Researcher: The target is a YdhG-like domain-containing protein from Actinomycetes. The site spans several strands, with nearby loops and helices.

The target sequence is: MAEKPPDSVDEYLAAFPAEERAVLEEIRQTIRRAAPTAVESISYGMPTFSVQGHSLLYFAGWKHHVAVYAIPTMSPALEKELVNFRKAKDTLNFPLTRPMPYDLIDRLTRAVIDLRGSTQR

The starting nanobody is: EVQLVESGGGLVQAGGSLRLFCAASGFTVSSYIMAWLRQAPGKRREWVADILPSGHTVYADSVKDRFTISRDNAKNTVSLQMNSLKPEDTAIYFCARATKSYNSYMDRDSEDYQYWGQGTQVTVSS

Co-folded model of the target and the binder:
């Protein structure tokens, strides 16, 4: 029988070993800083950030990488920086065996907000 | 009872295409991480692709841009479209359901999957 999904991002993160948990926590905080109006929750068993009821992005910790979901094709300049992390049309994987690119995640989050804002106008 | 039955394997020439199907019973495919894995002769089973309950997909580097995993919730099936096939894609392909209904500290190793199909053989001739 599958394990019960966590009820909160705090509960989700608590399931990880200390080193990996610290990386996931910093990603969470990076997204929070980039998206101060976003509401964090759990959807599909993963940390989720939403703006005005619409999902902005999801992230999940895997044993050897962090996946970030719901990231559409970005500007050509930003996509050039993302090319080695793209694993599907809207999925990025960031290896845990390398320094986590928090600055890139910050800029990515801001770019997704801008894209979603421009399409809602 | 949980069952997974793969089909659609066969012999195909390099550069060709095949579509694999996985019929699931005893659970709802949209509630679990569903995956395709493959095992080439003499090799360990390796992960190919997965689809999350959210509908998001992820691919191994070796198959990215050539394979597409998809799901038909009405038929309770998962499929794998395989294009631009290469001889190194020759393997038995398995449909699998993750032990967890969500992704948390998983490795995509065989221990992270609770149920497996019998497999379907794909042979790519040069």
């Amino acid at each position: 029988m599958a394990e019960k999904p966590p009820d909160s991002v705090d509960e989700y993160l608590a399931a990880f070993p200390a080193e990996e948990r610290a990386v996931l926590e910093e990603i969470r905080q990076t997204i929070r800083r980039a998206a101060p109006t976003a509401v964090e929750s759990i959807s599909y068993g993963m940390p989720t950030f939403s703006v005005q009821g619409h999902s902005l992005l999801y992230f999940a910790g895997w044993k050897h990488h962090v996946a970030v979901y719901a990231i559409p094709t970005m500007s050509p300049a930003l996509e050039k920086e993302l090319v080695n992390f793209r694993k599907a049309k809207d999925t990025l994987n960031f290896p845990l065996t390398r320094p986590m690119p928090y600055d890139l995640i910050d800029r990515l989050t801001r770019a997704v907000i801008d894209l979603r804002g421009s399409t809602q106008r | 009872e949980v069952q997974l039955v793969e089909s659609g394997g066969g012999l195909v020439q390099a550069g060709g295409s095949l579509r694999l199907f996985c019929a699931a019973s005893g659970f709802t495919v949209s509630s679990y991480i569903m995956a395709w894995l493959r095992q080439a002769p003499g090799k360990r089973r390796e992960w190919v692709a997965d689809i999350l309950p959210s509908g998001h997909t992820v691919y191994a580097d070796s198959v990215k841009d050539r394979f597409t995993i998809s799901r038909d919730n009405a038929k309770n099936t998962v499929s794998l479209q395989m294009n631009s096939l290469k001889p190194e894609d020759t393997a038995i392909y398995f449909c699998a359901r993750a032990t967890k209904s969500y992704n948390s500290y998983m490795d995509r190793d065989s221990e992270d999957y609770q149920y497996w199909g019998q497999g379907t053989q794909v042979t790519v001739s040069s």

Modeller: Every structure and binding effect here is computed, not measured. Numbering is sequential along each chain, with no antibody scheme. Each variant is compared with the parent sequence, the best design so far.

Researcher: What does Asp107Ile do in the binder's CDR3?

Modeller: It is predicted to weaken binding. A hydrophobic side chain replaces an acid, but neither version has a reliable pose, so contacts cannot say why.

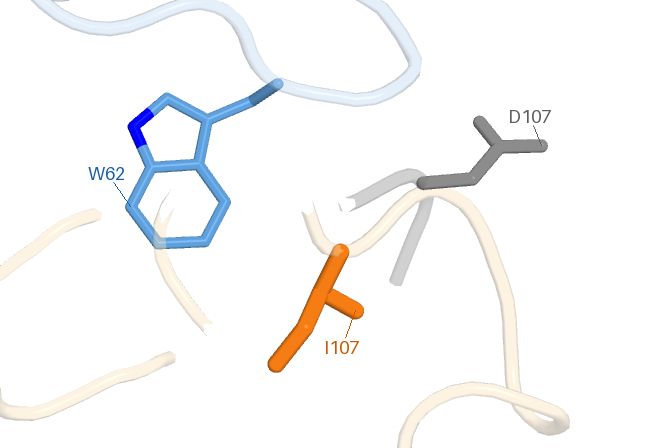
Asp107Ile near target Trp62, with the old binder overlaid on the new pose, the old side chain gray, the new one orange and the target blue. The close-ups each come from a single predicted structure, whose polar contacts are dashed; only those that persist from model to model count as bonds in the text.

Researcher: And Tyr105Met, in the same loop?

Modeller: Predicted binding is weaker. An aromatic ring gives way to a flexible chain, and the binder's placement stays uncertain.

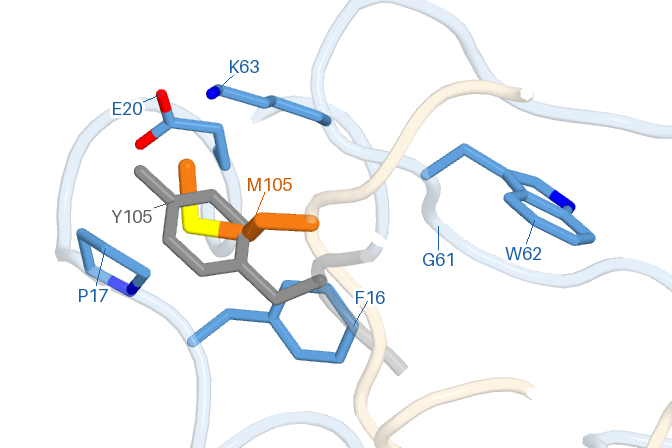
Tyr105Met with target Phe16, Pro17, Glu20 and Lys63.

Researcher: What about Val58His in CDR2 with Arg108Val in CDR3?

Modeller: The pair is predicted to weaken binding. There is no dependable pose to interpret, and neither substitution can be singled out.

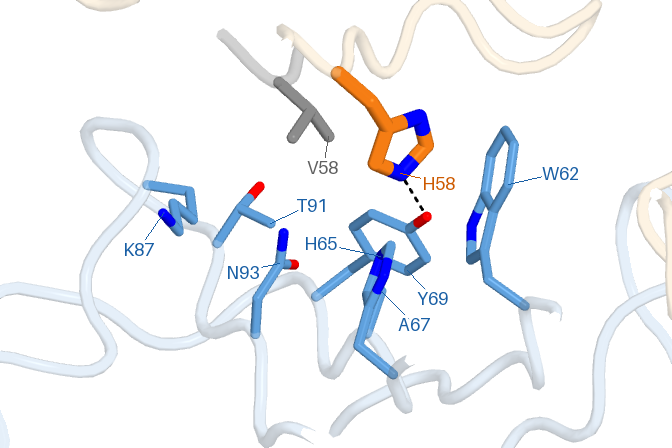
Val58His with target Tyr69, Lys87, Thr91 and Asn93.

Researcher: How do Lys100Arg and Ser101Pro fare together in CDR3?

Modeller: Predicted binding is weaker. They keep the positive charge and restrict the backbone, but the complex is too uncertain to explain the result.

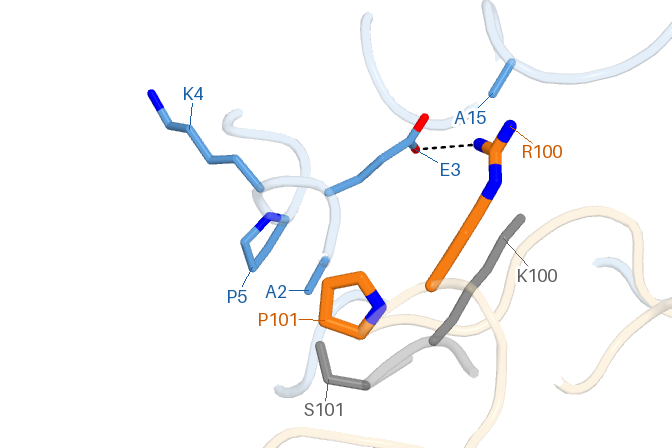
Lys100Arg and Ser101Pro with target Glu3, Lys4 and Pro5.

Researcher: And Asp107Glu?

Modeller: This is also predicted to weaken binding, again without a settled pose. Since both isoleucine and glutamate fall short, aspartate's combination of charge and short length may matter.

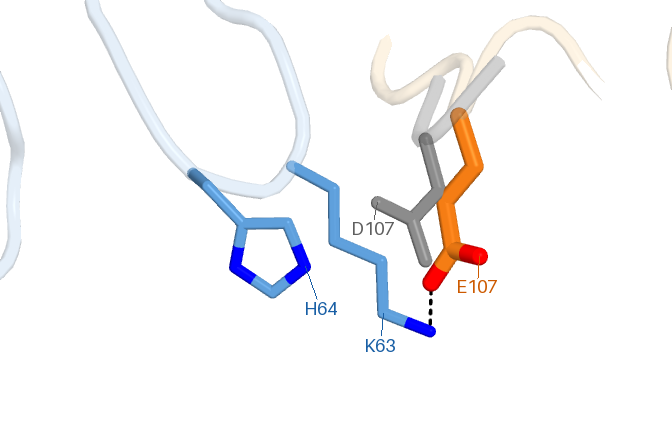
Asp107Glu with target Lys63 and His64.

Researcher: What happens with Asn103Pro in CDR3?

Modeller: Predicted binding is far stronger, and this becomes the parent sequence. A credible pose emerges, with Pro103 resting against target Met46, Ala60 and Trp62 and its backbone hydrogen-bonded to target Tyr12. The nonpolar ring probably suits this hydrophobic patch better than asparagine's amide, and may also steady the loop.

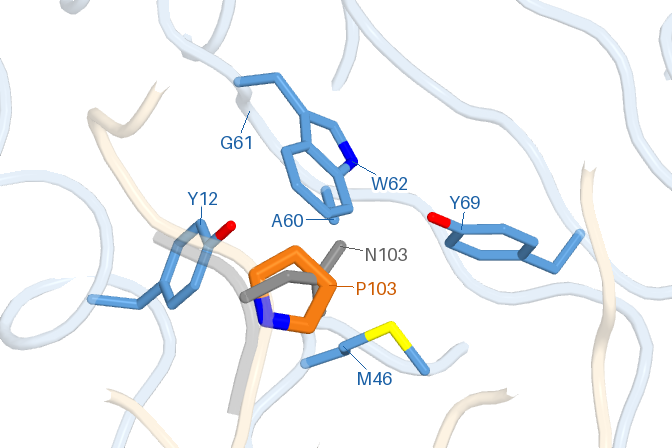
Asn103Pro with target Tyr12, Met46, Ala60 and Trp62.

Researcher: What about Tyr32Arg in CDR1 with Tyr102Leu in CDR3?

Modeller: They are predicted to weaken binding greatly. In the parent sequence, Tyr32 touches target Ala2, and Tyr102 lies against target Pro5, Pro6, Tyr12 and Gly45. The variant has no trustworthy pose. Aromatic rings stack well on prolines, so losing Tyr102 is a plausible cause, though it is not tested alone.

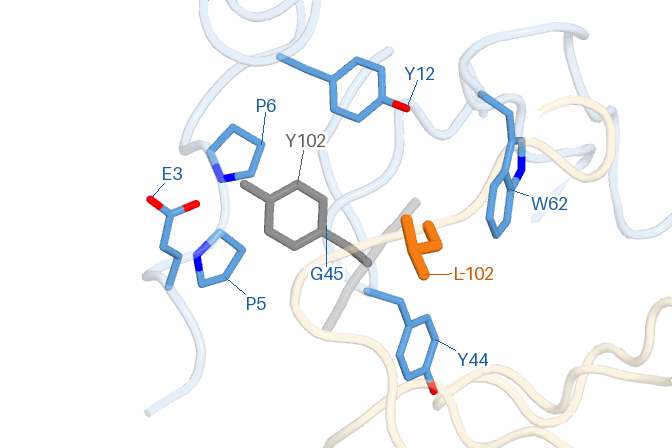
Tyr102Leu, with the variant overlaid on the earlier pose, near target Pro5, Pro6, Tyr12 and Gly45.

Researcher: And His56Phe, in CDR2?

Modeller: It is predicted to strengthen binding and joins the parent sequence. Histidine contacts target Tyr58 and Tyr69. Phenylalanine keeps both and also reaches target Met46, Ala70 and Asp90, although binder Leu52 loses its contact with Met46. A slightly larger, nonpolar ring seems to fit this mostly hydrophobic surface better.

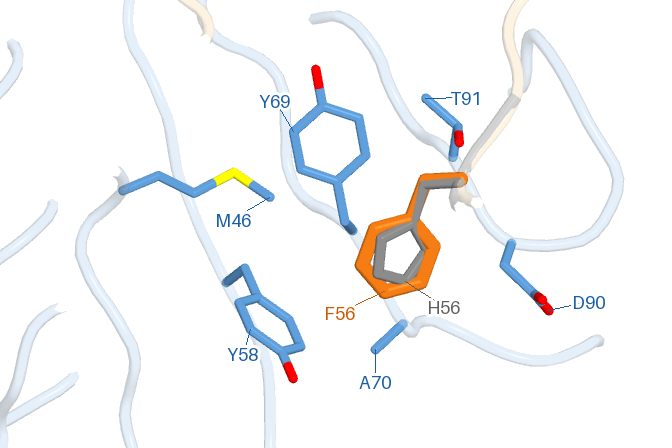
His56Phe with target Met46, Tyr58, Tyr69, Ala70 and Asp90.

Researcher: How does Ser54Gly in CDR2 do with Met106Tyr in CDR3?

Modeller: Predicted binding is much weaker. Ser54 rests on target Tyr44, which glycine only grazes. Met106 lies against target Trp62 and shares a backbone hydrogen bond with target Lys63, whereas tyrosine holds no lasting contact. Glycine may loosen its loop, or the rigid ring may not fit; the pair cannot distinguish these.

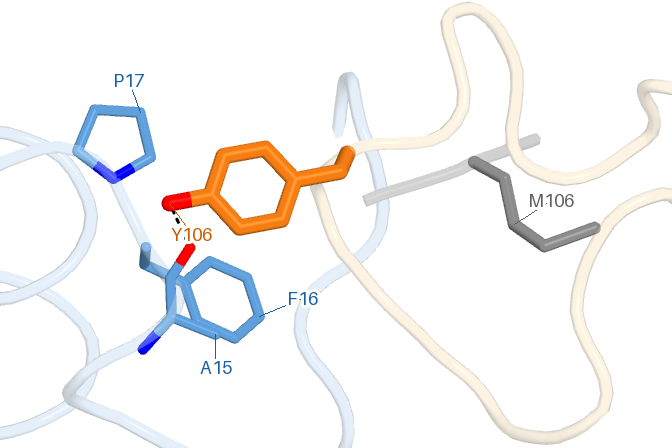
Met106Tyr, with the old binder overlaid on the new pose, near target Ala15, Phe16 and Pro17.

Researcher: What about Phe56Trp with Arg108Ile?

Modeller: Together they are predicted to weaken binding sharply. Trp56 trades target Asp90 for Tyr44, while Ile108 keeps arginine's contact with target Trp62 and adds His65. Binder Ser104 loses its backbone hydrogen bond to target Gly61. CDR3 may sit less well, but the contacts do not clearly explain so large a drop.

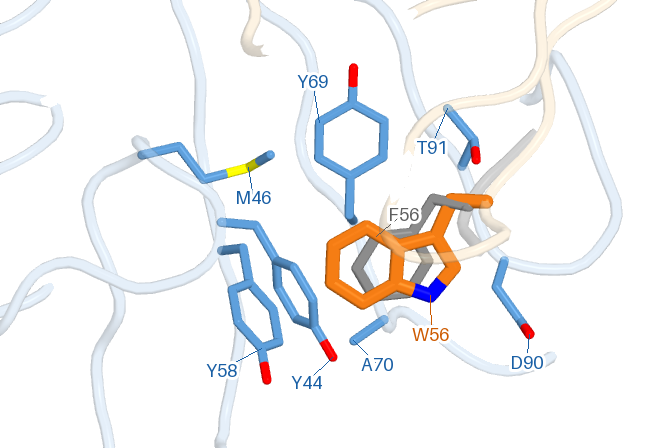
Phe56Trp with target Tyr44, Met46, Tyr58, Tyr69 and Asp90.

Researcher: And Tyr59Ile in CDR2 with Met106Val?

Modeller: Predicted binding is far weaker. Val106 preserves methionine's contacts. Tyr59, however, touches target Ala88 and bonds backbone to backbone with target Lys87, and isoleucine merely brushes both. Binder Val58 and Lys64 also lose touch with Lys87. That points toward position 59 without clearing Val106.

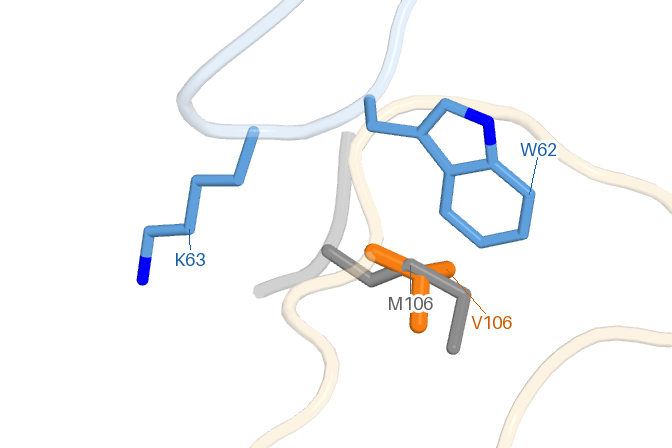
Met106Val with target Trp62 and Lys63.

Researcher: What do Val58Trp and Pro103Val do together?

Modeller: They make predicted binding much weaker, and the pose shifts. Binder position 58 leaves target Lys87 and Thr91 for Trp62 and Tyr69. Val103 keeps proline's contacts except target Met46. Binder Phe56 loses target Tyr58 and Tyr69, and binder Leu52 also loses Tyr69. New contacts with target Glu3, Lys4 and Tyr44 apparently do not compensate. Tryptophan's bulk might displace CDR2, but either substitution could contribute.

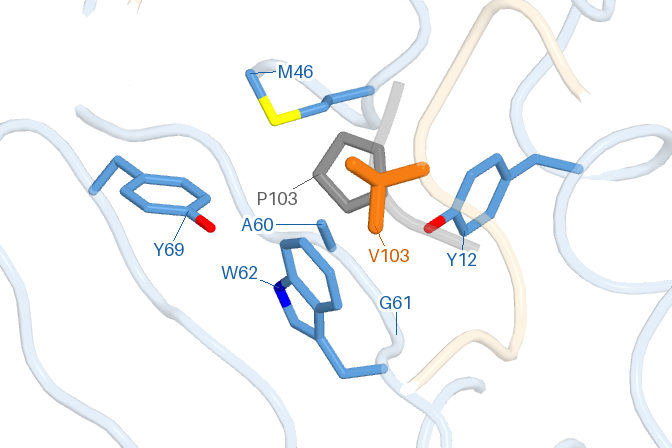
Pro103Val with target Tyr12, Met46, Ala60 and Trp62.

Researcher: And Met106Asp alone?

Modeller: It is predicted to weaken binding greatly. Aspartate scarcely reaches target Trp62 and Lys63, losing methionine's packing and backbone hydrogen bond. A short, charged side chain probably makes a poor partner for the tryptophan ring. Since valine keeps those contacts and tyrosine does not, an aliphatic side chain seems to suit them.

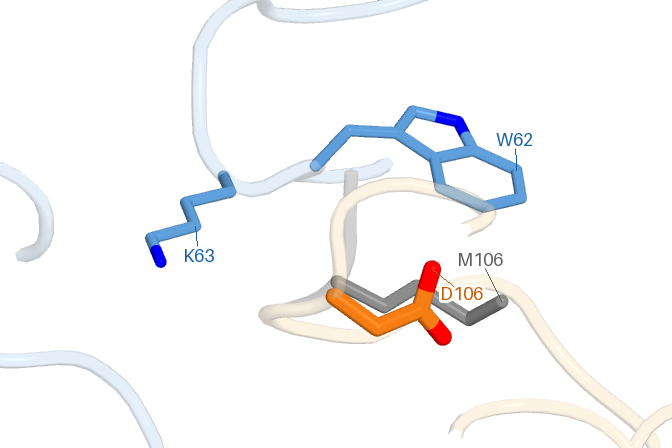
Met106Asp with target Trp62 and Lys63.

Researcher: How about Phe56Trp with Tyr105Ile?

Modeller: Predicted binding is far weaker. Trp56 loses target Asp90. Tyr105 spans target Phe16, Pro17, Glu20 and Lys63, while isoleucine keeps only Phe16 and adds a backbone hydrogen bond to target Gly61. Binder Ser104 loses its own bond to Gly61, and target Lys87 loses its contact with binder Val58 and its backbone bond with binder Tyr59. Both Trp56 variants fare badly, so that ring may be too large, but neither isolates it.

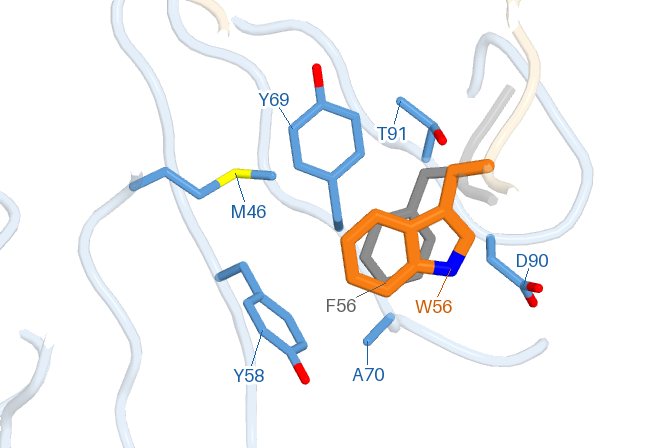
Phe56Trp with target Met46, Tyr58, Tyr69 and Ala70.

Researcher: What happens with Ser54Pro and Val58Asp, both in CDR2?

Modeller: They are predicted to strengthen binding greatly, and both enter the parent sequence. Where valine touches target Lys87 and Thr91, Asp58 forms a salt bridge with Lys87 and a hydrogen bond to target Asn93. Pro54 stays against target Tyr44, now joined by binder Pro53, and binder Leu52 regains target Met46. The backbone of binder Tyr59 still bonds to Lys87, though no longer to its backbone.

Binder Lys100 loses a salt bridge with target Glu3, and binder Ser104 its bond to target Gly61. Charge pairing and a stiffer loop plausibly outweigh these losses, but the credit cannot be divided.

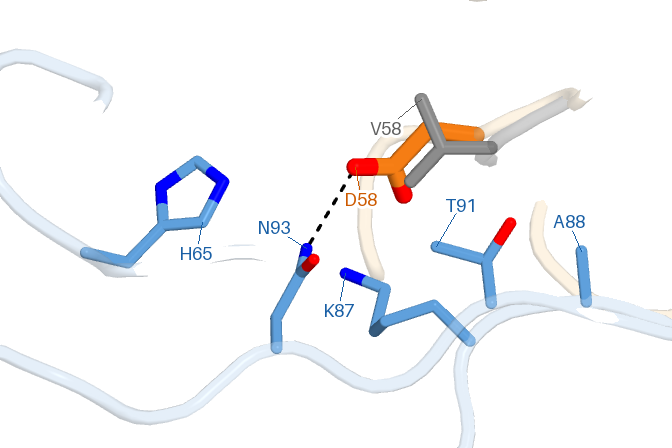
Val58Asp with target Lys87, Thr91 and Asn93.

Researcher: And Ser101Asp, in CDR3?

Modeller: Predicted binding is essentially unchanged, so the parent sequence stays. Both side chains only skim target Tyr44, which may be why the swap matters little.

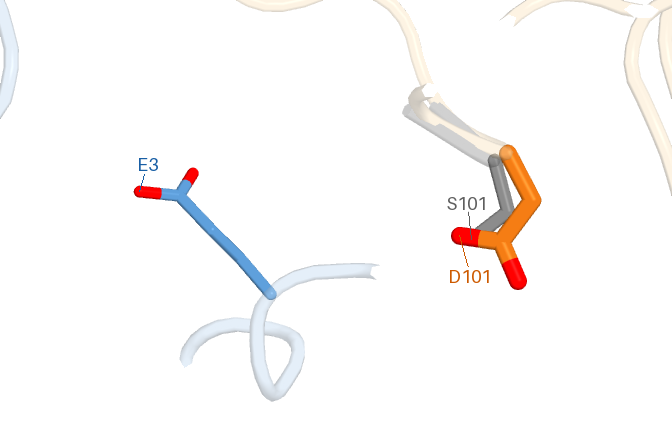
Ser101Asp with target Glu3.

Researcher: Which design ranks highest overall?

Modeller: The one carrying Ser54Pro, His56Phe, Val58Asp and Asn103Pro. Its predicted binding is far stronger than the starting nanobody's, and its interface is modelled with confidence.

Its sequence is: EVQLVESGGGLVQAGGSLRLFCAASGFTVSSYIMAWLRQAPGKRREWVADILPPGFTDYADSVKDRFTISRDNAKNTVSLQMNSLKPEDTAIYFCARATKSYPSYMDRDSEDYQYWGQGTQVTVSS

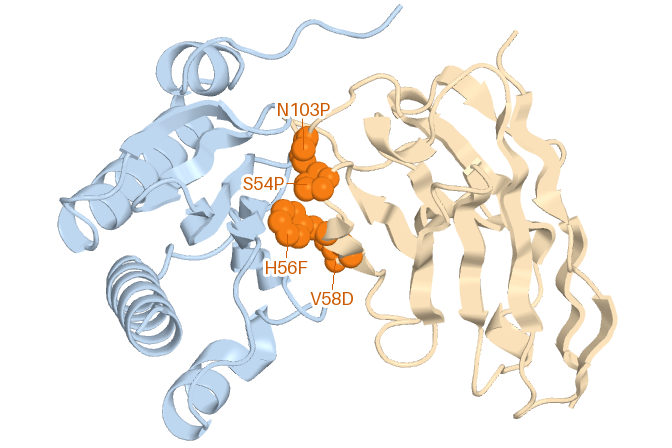
The whole final complex, with the target pale blue, the binder pale orange and side chains that differ from the start as orange spheres.

Researcher: What does this target want from a binder?

Modeller: In CDR3, the predictions favor proline at 103 against target Met46, Ala60 and Trp62, and methionine at 106 against Trp62. With less direct evidence, they favor tyrosines at 102 and 105, covering the target around Pro5 and Phe16 respectively. Aspartate is preferred at 107, where it pairs with target Lys63 in the final model.

In CDR2, they favor phenylalanine at 56 against target Tyr58 and Tyr69, along with the combination of proline at 54 beside target Tyr44 and aspartate at 58 beside target Lys87. That lysine also bonds to the backbone of binder Tyr59 and forms a salt bridge with the binder's framework Asp61.

The predictions argue against aspartate at 106, methionine at 105, and isoleucine or glutamate at 107. Tryptophan at 56 or 58 and replacement of Tyr59 or Tyr102 also look unfavorable, though those warnings rest on paired substitutions.